Engineer: This site on an archaeal ribbon-helix-helix protein of the CopG family mixes aliphatic and aromatic side chains with polar ones. How does a small helical binder cover the greasy parts without stranding the polar groups?

The target sequence: MPRKGTNPRPVFSIEARNLDELNEWKSAAKELGKSQTKMGAMAIRQYLHGEVSDPEEVTALKQRIEELEEQLLETRSRVTTLDRANVAANEELVRVRARFYGASSKMVDTLLVQLFYSTLIREGSISRKELLSRIQDAFSIPNLVDELRHIEMIFANIGILNISKGVLTWKME

The starting binder, 68 residues long: SEERRRELRRLREEAEELKRLIKERLRRLMRMDDDDDDDDKDELHREILALLNIYFNVQEEIEVVANQ

Analyst: All structures and binding outcomes here come from a structure prediction model, not from measurement. At the start, the binder's first helix lies against target I158, I160, W170 and M172, and its second runs past target Y117 and I154.

Engineer: In the first round, what does K19M/L49V/F56I do to complex formation?

Analyst: It is predicted to be strongly disfavoured. Binder M19 and V49 keep their predecessors' partners, while I56 keeps target I154 but trades I151 for V113, and the binder shifts. Valine and isoleucine are β-branched and may suit the helix less well, but no single change can be blamed.

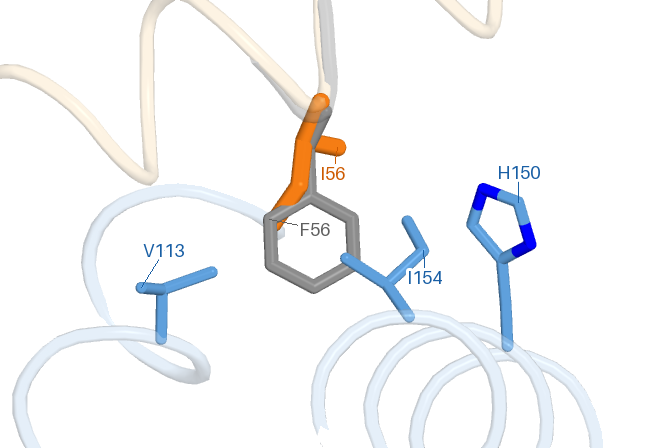
F56I near target V113, H150 and I154, with the old side chain gray, the new one orange and target residues blue. Dashes in these pictures mark polar contacts in a single prediction; the text counts only contacts that most of the models share.

Engineer: Is K23V/L29V/I54T expected to enhance or reduce affinity?

Analyst: It is expected to reduce it. Binder V23 only grazes target I158, V29 loses a faint touch on Y117 and I121, and T54 leaves N90. The binder moves, and its N57 loses a hydrogen bond to target K106. The smaller side chains may simply lack reach.

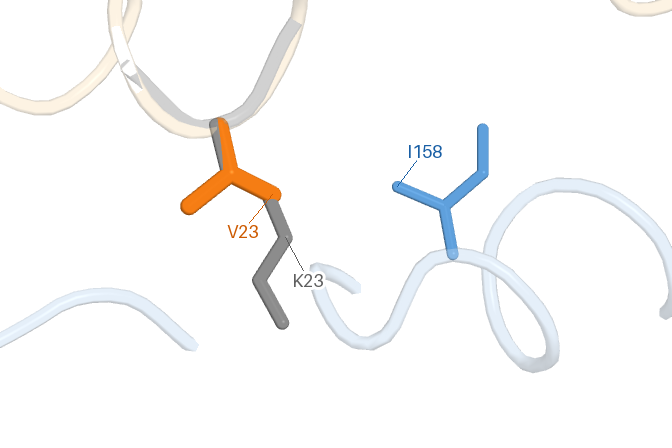
K23V beside target I158.

Engineer: Is I22F/K23R/I54F a gain in affinity?

Analyst: No, predicted affinity falls sharply. Binder I22 and K23 rest against target I158 in the starting design, and I54 against N90, but the variant cannot be placed reliably. Crowding by the larger side chains is only a guess.

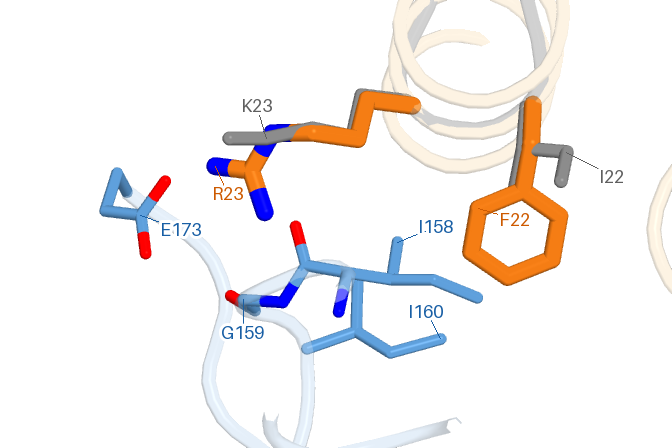
K23R and I22F near target I158, G159, I160 and E173.

Engineer: What is the predicted effect of E60Q on complex formation?

Analyst: It is predicted to be about unaffected, so the starting design remains the incumbent. Binder E60 forms a salt bridge with target K106, whereas neutral Q60 just brushes D109 and H150. That charge pair seems dispensable.

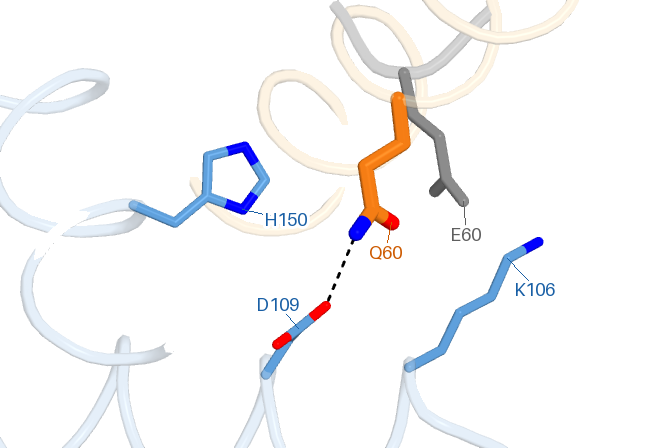
E60Q with target K106, D109 and H150.

Engineer: Should R27M/N53R/E61L raise or lower affinity?

Analyst: It is expected to raise it greatly, and this becomes the incumbent. Binder R27 hardly reaches target M172, while M27 nestles against it, a natural hydrophobic pairing. R53 skims target K106 instead of T110 and V113, and position 61 has no lasting contact either way.

The pose shifts, bringing binder K23, L29 and M30 against target I160, Y117 and I121 respectively. Binder L26 leaves I160, L49 leaves Y117, and N57 loses its bond to K106. Better nonpolar coverage by the first helix is a plausible cause, but the credit belongs to the set.

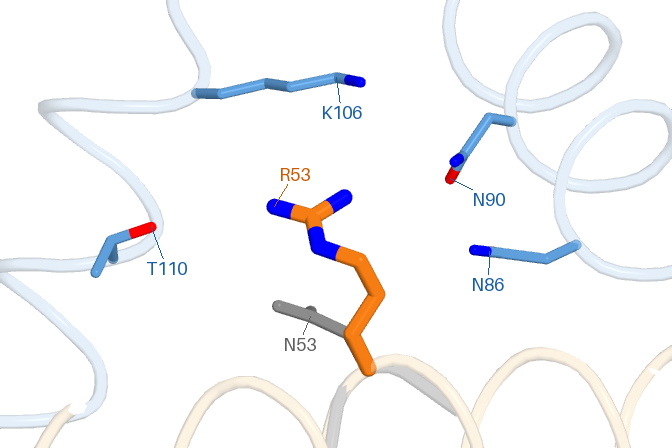
N53R among target N86, N90, K106 and T110.

Engineer: Does D38E gain affinity?

Analyst: No, predicted affinity is essentially unchanged. Neither acid at this second-helix position makes lasting contact with the target, and the charge is the same. The incumbent stays.

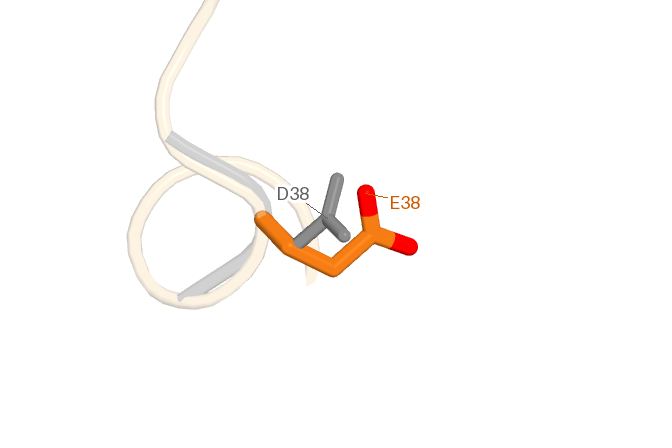
D38E, with no target residue close enough to draw.

Engineer: How does E14G affect complex formation?

Analyst: It is predicted to be heavily disfavoured, although neither residue holds on to the target. The binder repositions: K23 loses target I160, and L26 and L29 lose Y117. New contacts, including binder L18 with target L82, do not compensate. Glycine's flexibility may loosen the first helix, which presents these side chains.

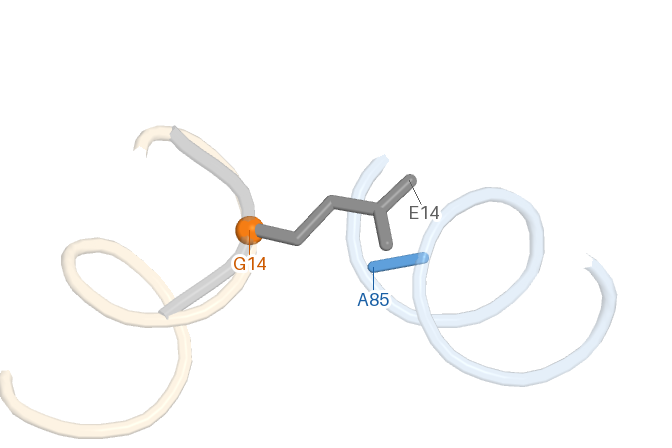
E14G near target A85.

Engineer: Is M27R/H45F/N57H likely to be enhancing or reducing?

Analyst: It is expected to be strongly reducing. Binder R27 still meets target M172, and H57 finds R97. F45 stays against target Q114 and Y117 but cannot make histidine's hydrogen bond to Y117. As the pose moves, binder I48 and L52 also lose Y117, and L49 loses Q114. The hydrogen bond may help align the second helix, though this round does not isolate it.

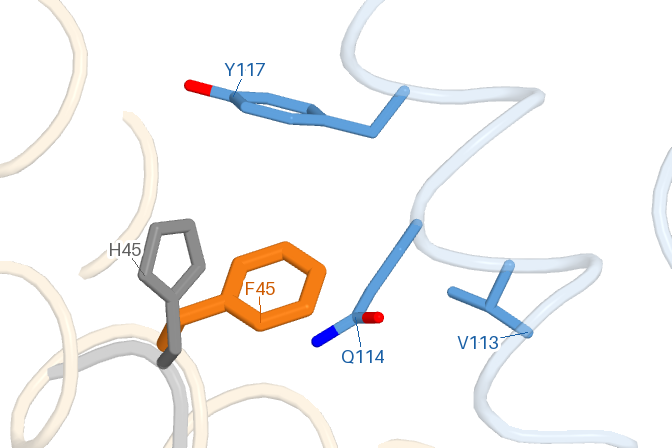
H45F with target V113, Q114 and Y117.

Engineer: Does L26P/L52F/F56Y improve affinity?

Analyst: No, the prediction is a large loss, with no trustworthy arrangement of the complex. In the incumbent, binder L26 contacts target Y117, W170 and M172, L52 contacts Y117 and F155, and F56 contacts I154. Proline within a helix is an obvious suspect, but either aromatic change could contribute.

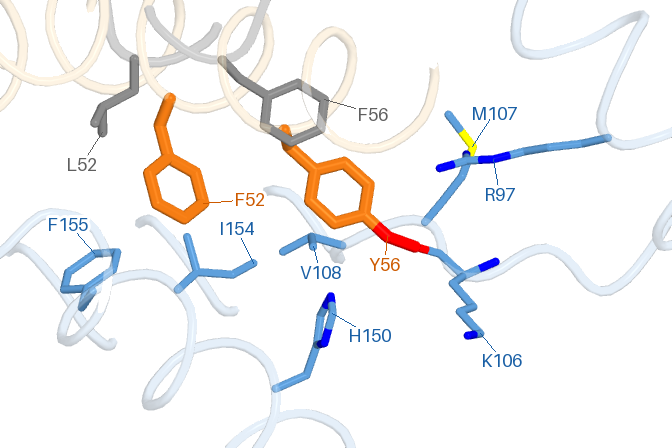
L52F and F56Y near target M107, H150, I154 and F155.

Engineer: What does F56D do to complex formation?

Analyst: It is predicted to be favoured, and the change joins the incumbent. Binder F56 lies against target I154. With a shift in pose, D56 keeps that contact and also meets H150, forming a hydrogen bond. A small carboxylate apparently suits this partly polar spot, since it can pair with the histidine as a phenyl ring cannot.

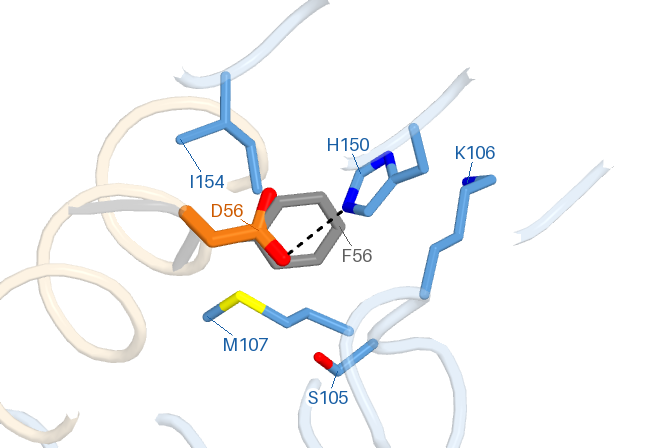
F56D with target S105, K106, M107, H150 and I154.

Engineer: Which way should M30A/H45G/I48L move affinity?

Analyst: It is expected to drop steeply, and the binder's placement becomes uncertain. In the incumbent, binder M30 spans target I121, W170 and M172, while H45 and I48 flank Y117. Alanine lacks methionine's reach, and glycine removes the hydrogen-bonding side chain, so several losses may combine.

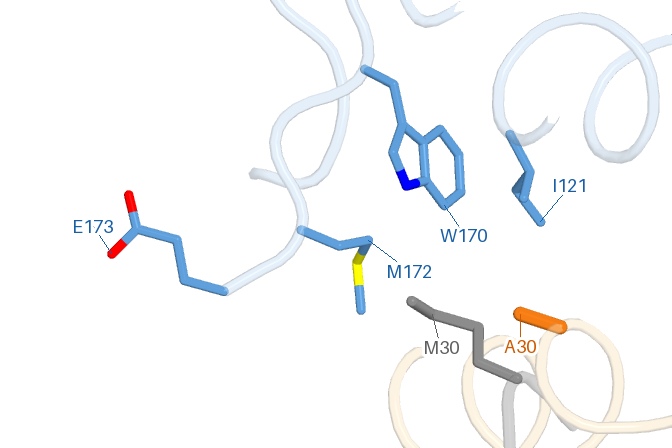
M30A near target I121, W170, M172 and E173.

Engineer: Is L61N a gain-of-affinity change?

Analyst: No, predicted affinity stays about level. Binder L61 has no stable partner, and N61 only brushes target R97. Binder D56 gains a hydrogen bond to target S105 and L52 reaches M107, but binder R10 nears the like-charged R97. These effects may cancel, and the incumbent keeps L61.

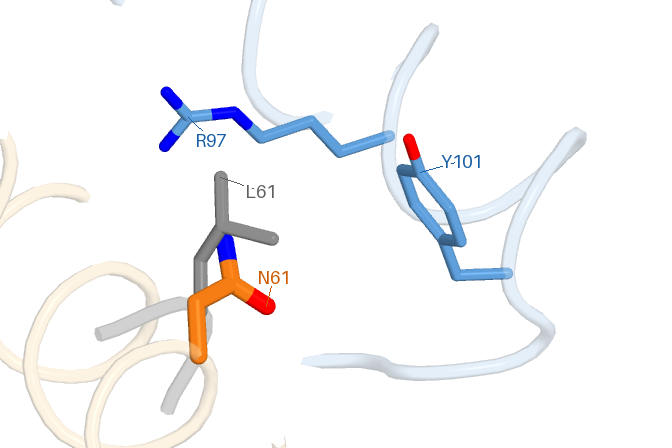
L61N beside target R97 and Y101.

Engineer: What is the outlook for complex formation with E14A?

Analyst: It is predicted to be much the same, and the incumbent stays. Like glutamate, alanine makes no sustained target contact here. It removes the charge while supporting a helix, which suggests that glycine's trouble lies in the backbone.

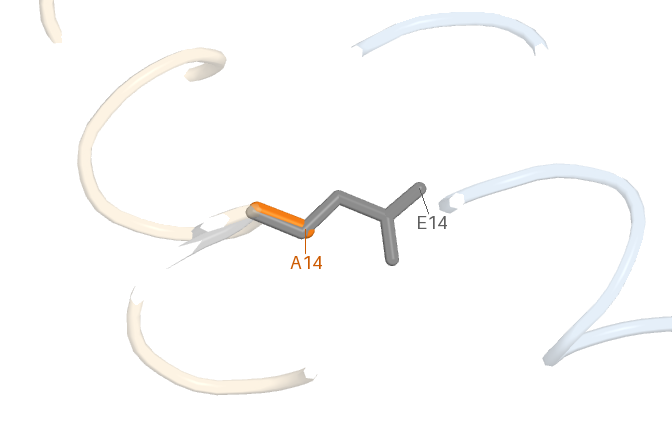
E14A, with no target residue near enough to show.

Engineer: Would K19F/L49R/L52M enhance or reduce affinity?

Analyst: A large reduction is expected, and no dependable pose emerges. The incumbent's K19 leans on target I158 and hydrogen-bonds to the backbone of N157, which phenylalanine's side chain cannot do. Its L49 sits against target T110, V113 and Q114, where arginine's charge might be hard to bury, and its L52 against Y117 and F155. The effects cannot be separated.

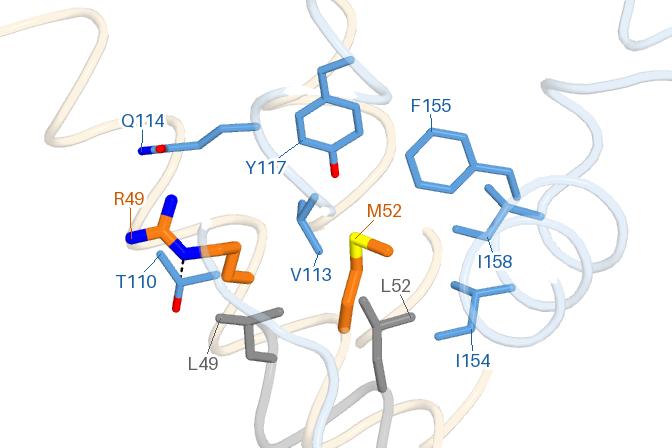
L49R and L52M near target T110, V113, Q114, Y117 and F155.

Engineer: Is there an affinity gain from L18F/I48V/D56M?

Analyst: No, a large loss is predicted. Binder F18 makes a new contact with target L82, and V48 retains Y117. M56 touches V113 and I154 but gives up the H150 hydrogen bond. The binder shifts, and its K23, L29 and M30 lose target I160, Y117 and I121, despite gains elsewhere. This fits a preference for aspartate at 56 without proving it.

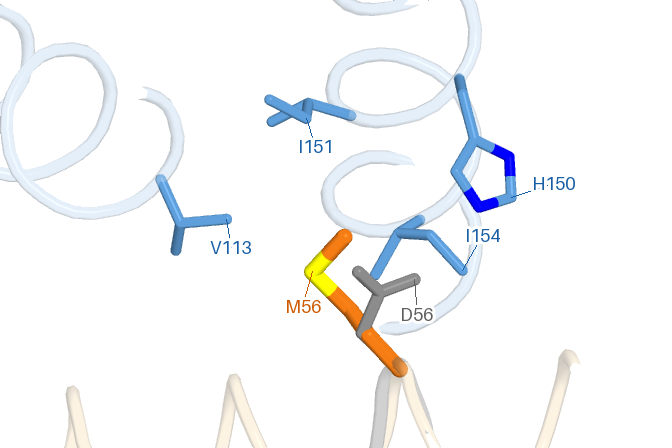
D56M with target V113, H150, I151 and I154.

Engineer: How does complex formation respond to E14D?

Analyst: It is predicted to be roughly unaffected, so E14 stays. Neither acid engages the target consistently. Aspartate is a poorer helix former than glutamate, so this position seems to tolerate some loss of helical preference, though not glycine's flexibility.

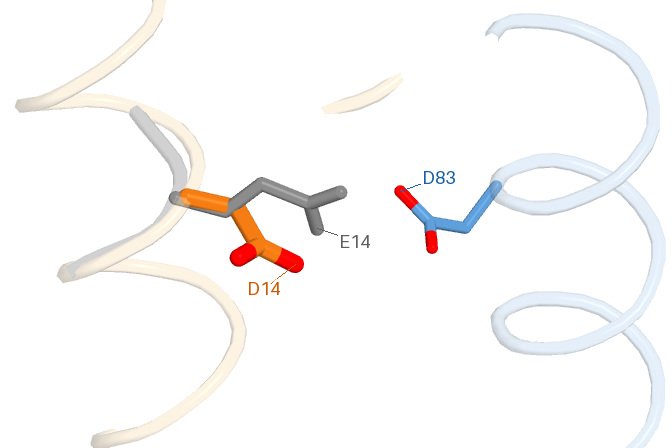
E14D near target D83.

Engineer: Is L29M/I48M/V58T expected to strengthen or weaken binding?

Analyst: It is expected to weaken it greatly. Both binder methionines keep their predecessors' contact with target Y117, and position 58 stays free of the target. Binder M30 gains target E173, but L49 loses Q114 and L52 loses Y117. The new shapes may disturb neighbouring side chains, though the responsible change is unclear.

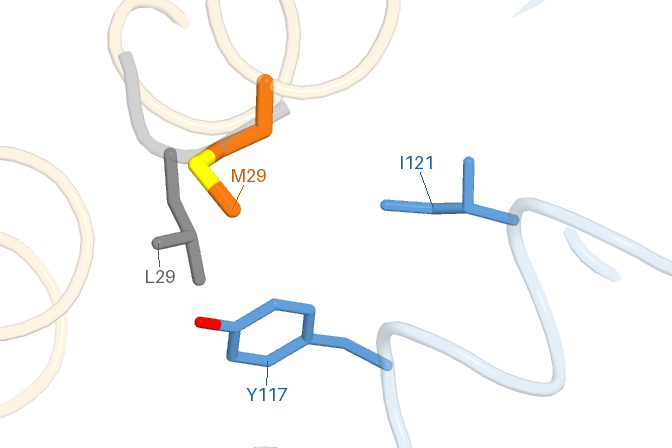
L29M beside target Y117 and I121.

Engineer: Does I48F bring a gain in affinity?

Analyst: No, predicted affinity falls a long way. Binder F48 still touches target Y117, but L29 and L52 both lose that residue and L49 loses Q114, while L26 picks up I160. The bulky ring probably displaces its neighbours around the tyrosine.

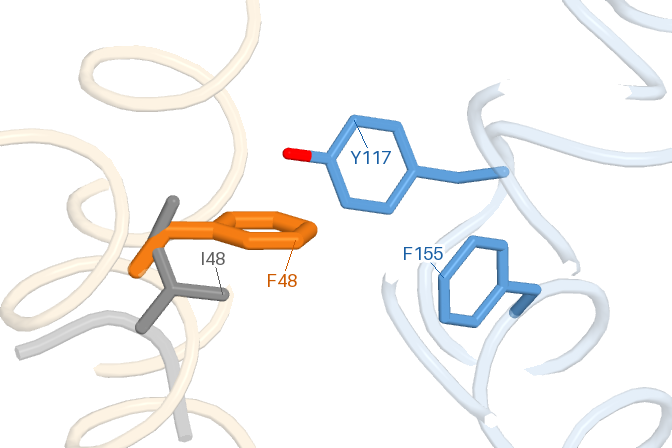
I48F with target Y117 and F155.

Engineer: Which design comes out best overall?

Analyst: The one carrying R27M/N53R/F56D/E61L, which is predicted to bind far better than the start and has a confidently modelled interface.

Its sequence: SEERRRELRRLREEAEELKRLIKERLMRLMRMDDDDDDDDKDELHREILALLRIYDNVQELIEVVANQ

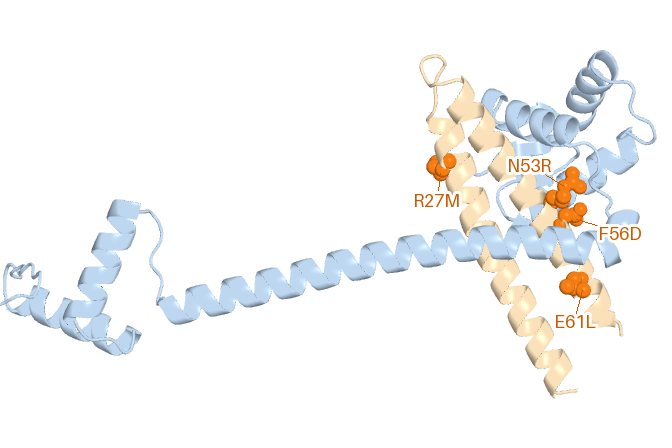
The whole final complex, with the target pale blue, the binder pale orange and side chains that differ from the start as orange spheres.

Engineer: So what does this target want from a binder?

Analyst: The predictions favour a close fit around target Y117, with aliphatic binder L26, L29, I48 and L52 beside a hydrogen-bonding H45, and L49 against target T110, V113 and Q114. On the first helix, they favour methionines at 27 and 30 over the patch around target M172, and long nonpolar stems at 19 and 23 alongside I22 at target I158. Binder K19 also bonds to the N157 backbone, and Y55 covers target I154 and I158. Most of these preferences rest on contacts and grouped changes.

Single changes give firmer guidance. The predictions favour a small hydrogen-bond acceptor, aspartate, at binder position 56, facing target H150. They tolerate the substitutions tried alone at 38, 60 and 61, and alanine or aspartate at 14. They argue against glycine at 14 and against a bulky aromatic at 48, where it appears to crowd the fit around Y117.